Redesigning a nanobody against a WYL domain protein

The target was a WYL domain-containing protein from Prochlorothrix hollandica, possibly a single domain of it: MDTLEVELLLQGSLAFRYRSKGNQDLSVVWDEHQPIKRVIRRTHSLFWLFREVRAYGLDCYIGGPSLVRDRFVAETRSLLAQYESTEVEI

The starting binder was a nanobody: QVQLQESGGGLVQAGGSLRLSCAASGYTYSIQVYGWYRQAPGKEREFVAAINKEDNTGYADSVKGRFTISRDNAKNTVYLQMNSLKPEDTAVYYCAARVRDYRIRTYWGQGTQVTVSS

Computed backbone of the complex, before any changes:
């Protein structure tokens, strides 16, 4: 199974609280252009990566590769669709 | 919108101290992280320090132990206390604010010049 390098952009309180996952995190640095934490993660499992990303909520963004981000978006849309069987008008 | 205005820059001798201020106005409730960046002539802008609403802080290695970021929530102001200044700290210092609910959106001040002489 091949590994992937995935960019995670961490903001808010997560940027300060995040601790390196050891050798999996190839880089954990403050971004040079925005006050966010930039993580380069080597992963062999998108399942476990996406589980972690979902746990971070809006404080974590998958910066790349675009294939990884697009898959995360697709899975998230499927999850949302499961709950949107009927619109609630407000 | 958020507006940021820096102040407190100037000329100081090596070993001296300066305190920079950054006053935020506008939609300041939306600000999640304040930061200080600097840019020396002929160099790329670089991260200096950041602080969030819970007063957690982060620093570039080159300034740890010498610079302290802090904030006064009542005044919507963030500070950078710079001690033991070196000529290498000479730069324009910029205040940054990252806003929640905006895409990738960071607001910047106009900058304040810090010059450290030998």

The target site ran from Q11 and G12 into a helix carrying F16, and took in strand residue W30 and the loop from D31 to I36. The nanobody met it with its three binding loops (CDRs) and with framework residues Y37, F47 and W108. Numbering is sequential along each chain and follows no antibody scheme. All structures and binding outcomes here were predicted from modeled complexes, and none was measured. Each candidate was compared with the current lead, initially the starting design.

The first candidate carried T106->D in CDR3, where the threonine grazed target Q34 and P35. With this swap installed, the nanobody was predicted to be a far inferior binder. No reliable pose emerged, so the cause was uncertain, though a charge may have been unwelcome beside these neutral residues.

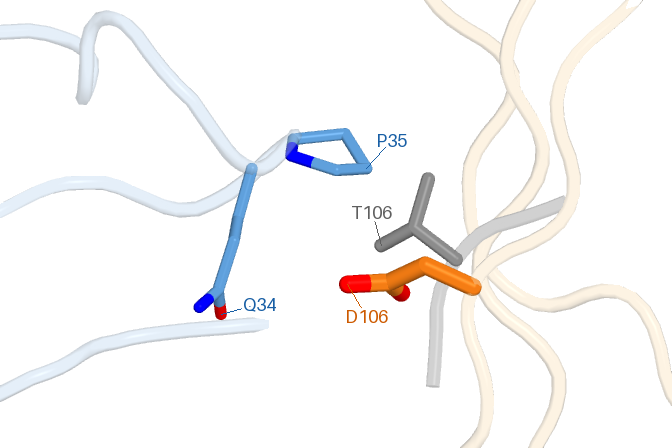
T106->D beside target Q34 and P35, with the old side chain gray, the new one orange and target residues blue. Here and below, any dashes link polar atoms that lie close in one sampled model; the text goes by what most predictions agree on, which may be fewer bonds.

The swap R100->W replaced a CDR3 arginine that lightly touched target L58. The modeled interaction suffered greatly. The complex could not be placed with confidence, and so faint an original contact did little to explain why.

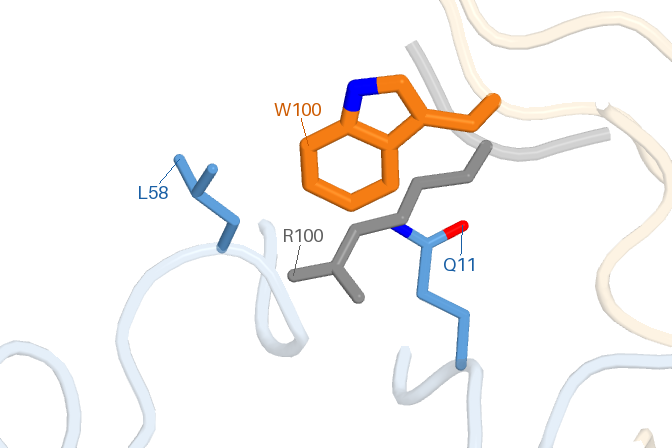
R100->W with target Q11 and L58.

Next came G58->N, R98->K and T106->I together. Binder G58, in CDR2, brushed target F16 and W30, and T106 brushed target Q34 and P35. Binder R98, in CDR3, hydrogen-bonded to target Q11 and Q34 and lay against P35 and I36. As a result of these swaps, much predicted affinity was lost. There was no dependable pose, and no way to single out one change.

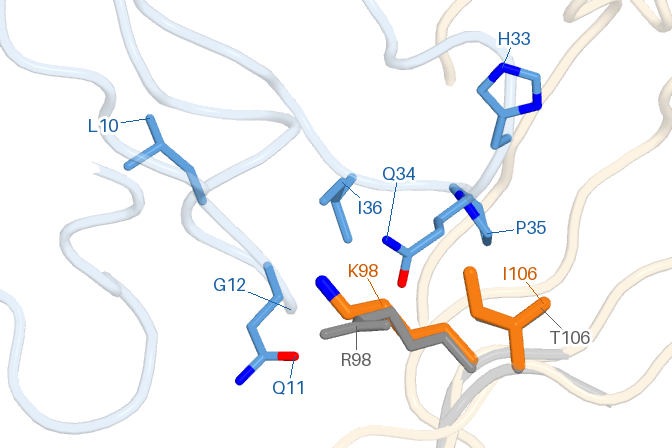
R98->K and T106->I laid onto the earlier pose, near target Q11, Q34, P35 and I36.

Another candidate combined G35->S, N56->G and R98->L. In the lead, CDR1 residue G35 skimmed target P35, CDR2 residue N56 rested on target F16, and R98 bonded to target Q11 and Q34. The model suggested that affinity was lower than before. Binder S35 and L98 both met target P35, but the arginine's hydrogen bonds were gone and G56 hardly reached target F16. Either loss could have contributed.

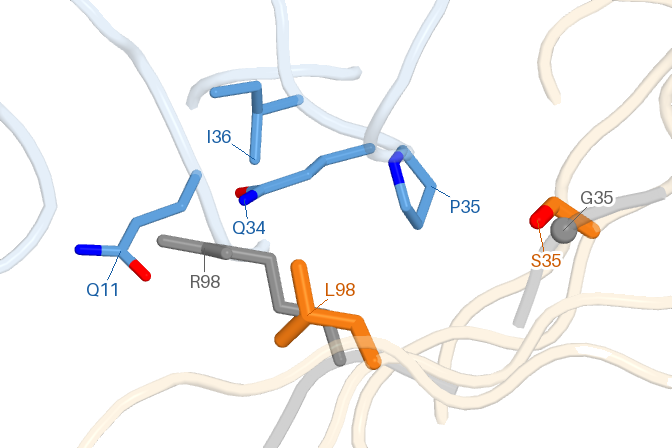
R98->L and G35->S with target Q11, Q34, P35 and I36.

Q32->K, G58->S and T106->S were then tried together. Binder Q32, in CDR1, had no lasting target contact, while G58 and T106 only grazed the target's F16 and W30, and Q34 and P35, respectively. The computed verdict for binding was severe impairment. No convincing complex formed, leaving the responsible swap unknown.

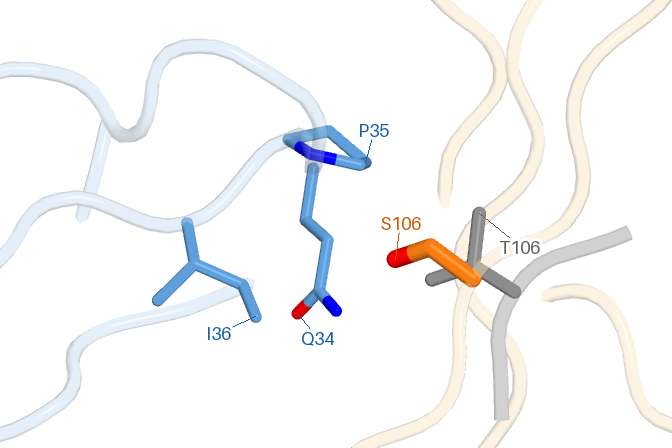
T106->S with target Q34, P35 and I36.

T106->S appeared again alongside G35->K and E54->P. Binder T106 and G35 both lay at the edge of target P35, and E54, in CDR2, just reached target S13. With these installed, the nanobody was expected to be a much poorer binder. Its pose was again unresolved. A lysine might have crowded the interface or a proline distorted the loop, but neither was tested alone.

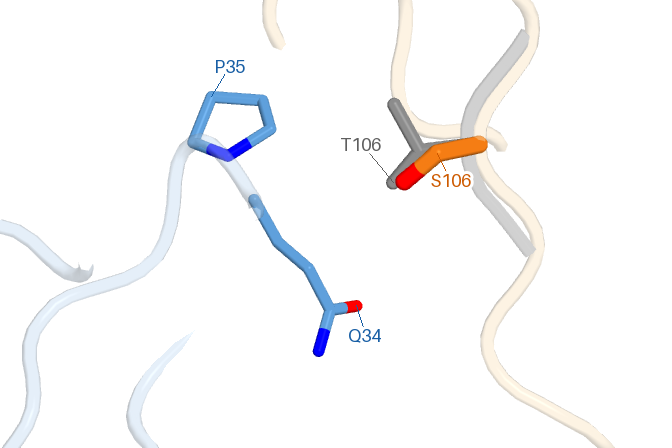
T106->S laid onto the earlier pose, beside target Q34 and P35.

The swap V33->R changed a CDR1 valine nestled against target G12, F16 and P35. The predicted interaction suffered badly, and no trustworthy pose was found. A long, charged side chain probably fitted poorly on this largely nonpolar patch.

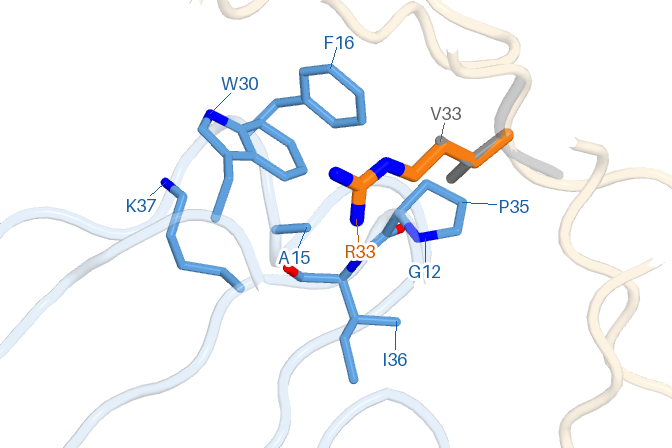
V33->R laid onto the earlier pose, among target G12, F16, W30 and P35.

R98->Y put an aromatic ring in place of the arginine that bonded to target Q11 and Q34. As a result, predicted affinity was lost. The tyrosine kept a hydrogen bond to target Q11 and touched Q34, P35 and I36. However, binder V33 parted from target G12, and binder F47 lost its backbone hydrogen bond to target E32, suggesting that the ring shifted the wider interface.

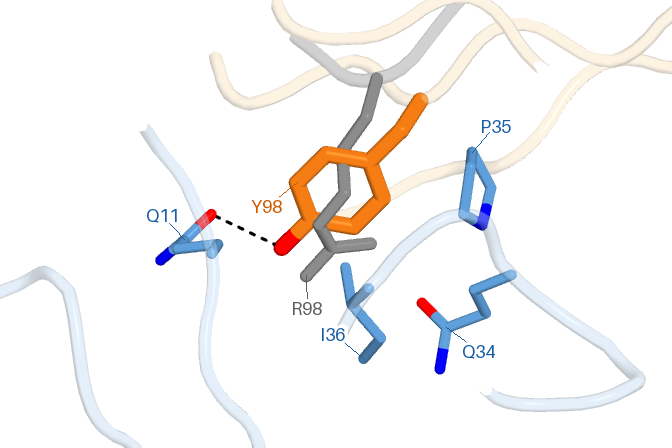
R98->Y with target Q11, Q34, P35 and I36.

E54->D shortened the CDR2 acid that lightly touched target S13. The model left affinity about where it was. The aspartate made the same faint contact with the same charge, so length seemed to matter little here. The swap was not kept.

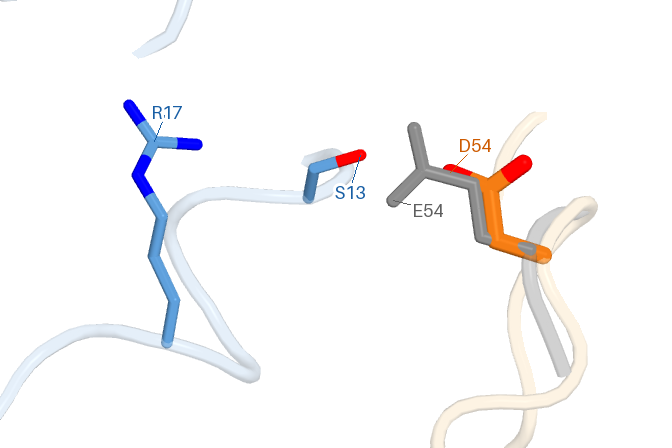
E54->D with target S13 and R17.

A50->F enlarged a CDR2 alanine that sat against target F16 and W30. The predicted verdict was severe impairment, with no credible pose. Aromatic neighbors can favor another ring, but the alanine probably already filled the available space.

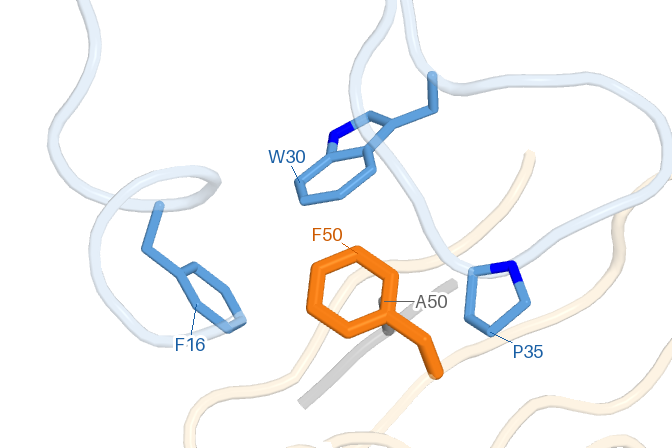
A50->F with target F16, W30 and P35.

R98->N placed a short amide where the arginine had bonded to target Q11 and Q34 and leaned on P35 and I36. With it installed, the nanobody was predicted to be a superior binder, and this candidate became the current lead. The asparagine retained the bond to target Q11 and the contacts with P35 and I36. Binder T106 now bonded to target Q34, and binder I104 reached target Y61. A compact polar residue may have let CDR3 settle more closely than arginine or tyrosine did.

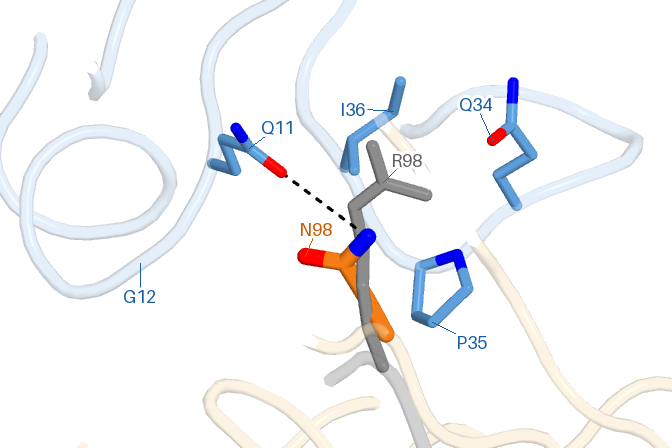
R98->N with target Q11, Q34, P35 and I36.

On that background, G58->D added a side chain where the glycine had only skimmed target F16 and W30. The modeled interaction benefited, and the swap joined the lead. The aspartate lay against both rings and hydrogen-bonded to target W30, which apparently outweighed losing the bond between binder T106 and target Q34. Its charge may also have suited nearby target K37. Asparagine and serine had been tried here only with other swaps, so they offered no clean comparison.

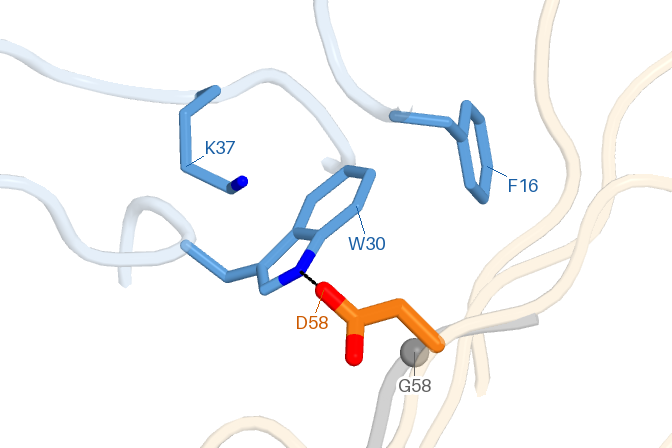
G58->D with target F16, W30 and K37.

N98->F replaced the asparagine, which in the current lead rested against target P35 and I36. As a result, computed affinity was lost. The phenylalanine kept those contacts and added target Q11, but binder I104 came away from target L9, Q11 and I36. As with tyrosine, a ring here seemed to gain local contact at the expense of other residues.

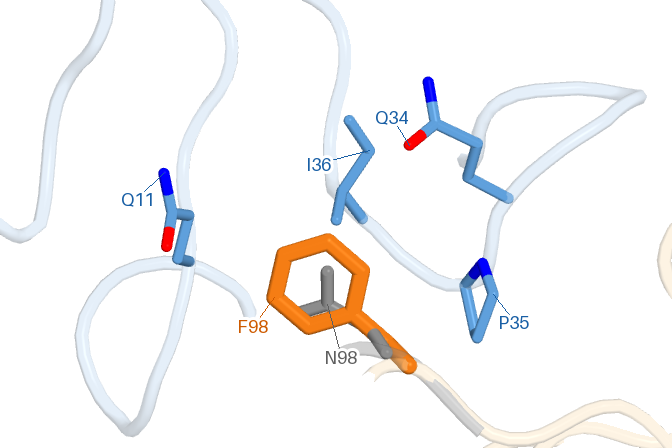
N98->F with target Q11, Q34, P35 and I36.

The next candidate combined V33->I, N52->D and N56->D. Binder V33 now touched target G12, F16, W30 and P35, and both CDR2 asparagines lay against target F16. The model suggested higher affinity than before, and all three swaps entered the lead. Binder I33 extended to target Q11, D52 hydrogen-bonded to target S13, and D56 and the unchanged E54 formed salt bridges with target R17. Binder R100 gave up a hydrogen bond to the backbone of target L58. Fuller nonpolar contact and complementary charge were both plausible causes, but could not be separated.

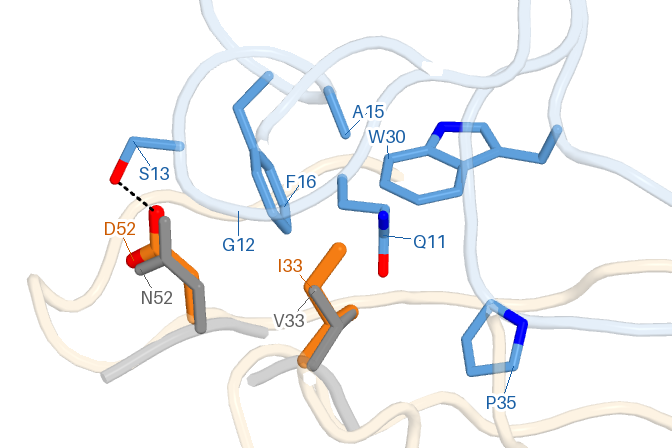
V33->I and N52->D with target Q11, G12, S13, F16, W30 and P35.

A50->R changed the alanine beside target F16 and W30 in this new lead. The computed verdict was heavy impairment. The arginine still touched both rings, but binder Y37 lost its hydrogen bond to the backbone of target D31, and binder I33 left target Q11. Despite new contacts with target H33 and Q34, the larger residue appeared to push the partners out of register.

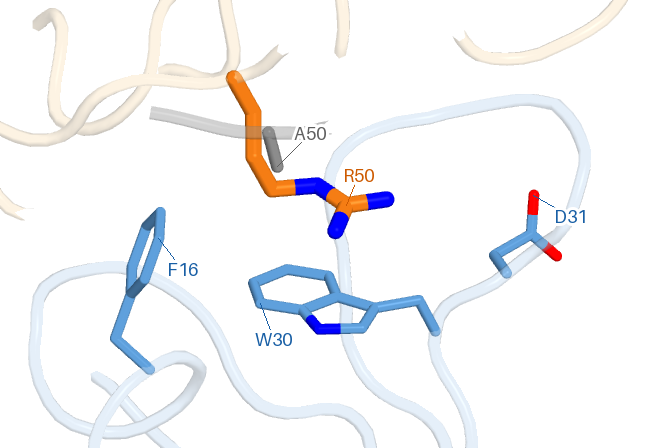
A50->R with target F16, W30 and D31.

Y34->W enlarged a CDR1 residue that had only a glancing contact with target P35. With it installed, the nanobody was predicted to be a roughly equivalent binder. The tryptophan made no persistent target contact, so this side chain probably contributed little to the interface. The lead kept its tyrosine.

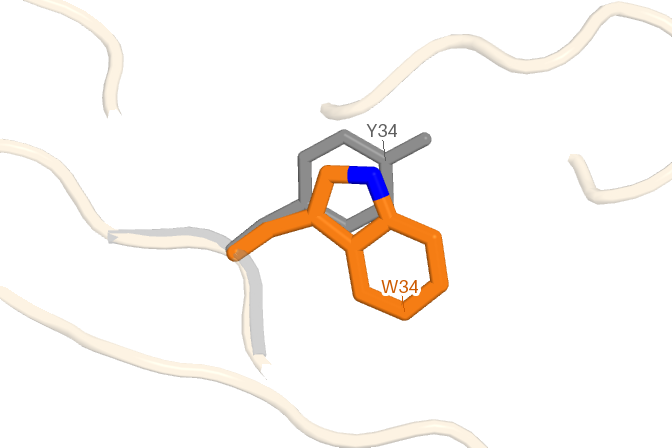
Y34->W, with no target residue close enough to be drawn.

A50->L offered a branched, nonpolar replacement for the alanine against target F16 and W30. The predicted interaction suffered greatly. The leucine reached target P35 as well, but binder Y37 again lost its bond to target D31, I33 left target Q11, and D58 left target F16. Since aromatic, charged and aliphatic replacements all fared badly, size was the likely common problem.

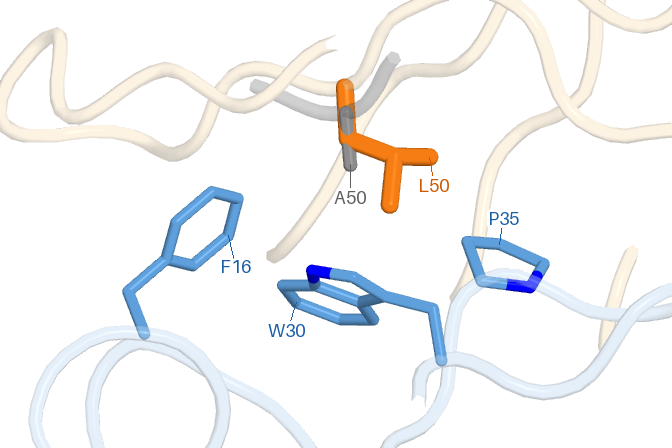
A50->L with target F16, W30 and P35.

A96->I enlarged a CDR3 alanine lying against target P35. As a result, predicted affinity was lost. The isoleucine reached no additional target residue, while binder I33 lost contact with target W30, and binder T106 traded its contact with target P35 for a hydrogen bond to Q34. The extra bulk probably held the surfaces apart.

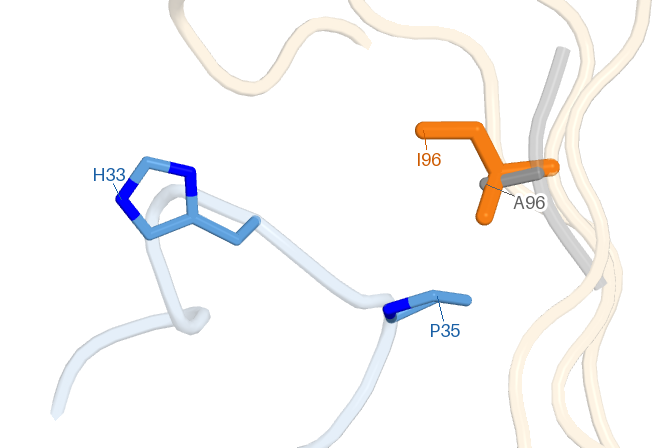
A96->I with target H33 and P35.

The best design overall carried V33->I, N52->D, N56->D, G58->D and R98->N. It had a confidently modeled interface and was predicted to bind far better than the starting nanobody. Its sequence was: QVQLQESGGGLVQAGGSLRLSCAASGYTYSIQIYGWYRQAPGKEREFVAAIDKEDDTDYADSVKGRFTISRDNAKNTVYLQMNSLKPEDTAVYYCAANVRDYRIRTYWGQGTQVTVSS

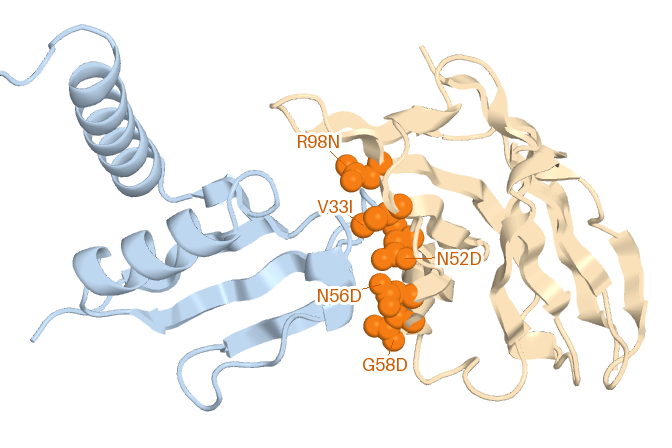
The whole final complex, with the target pale blue, the binder pale orange and the side chains that differ from the start as orange spheres.

The predictions favored a close-fitting nonpolar center over target F16, W30 and P35. Binder position 33 suited a branched hydrophobic residue such as isoleucine, and positions 50 and 96 suited alanine. The framework held the adjoining surface, with binder F47 against target W30, W108 against target H33, and Y37 hydrogen-bonded to the backbone of target D31 and Q34.

Around that center, the models favored acids in CDR2. In the final complex, binder D52 bonded to target S13, E54 and D56 paired with target R17, and D58 bonded to target W30 and paired with K37. In CDR3 they favored a small polar residue at 98, bonding to target Q11 and leaving room for binder I104 against target L9, I36 and Y61. Binder R100, paired with target D59, and T106, against target Q34 and P35, appeared worth keeping. The predictions argued against extra bulk at binder positions 50 and 96, aromatic rings at 98 or 100, arginine at 33 and aspartate at 106.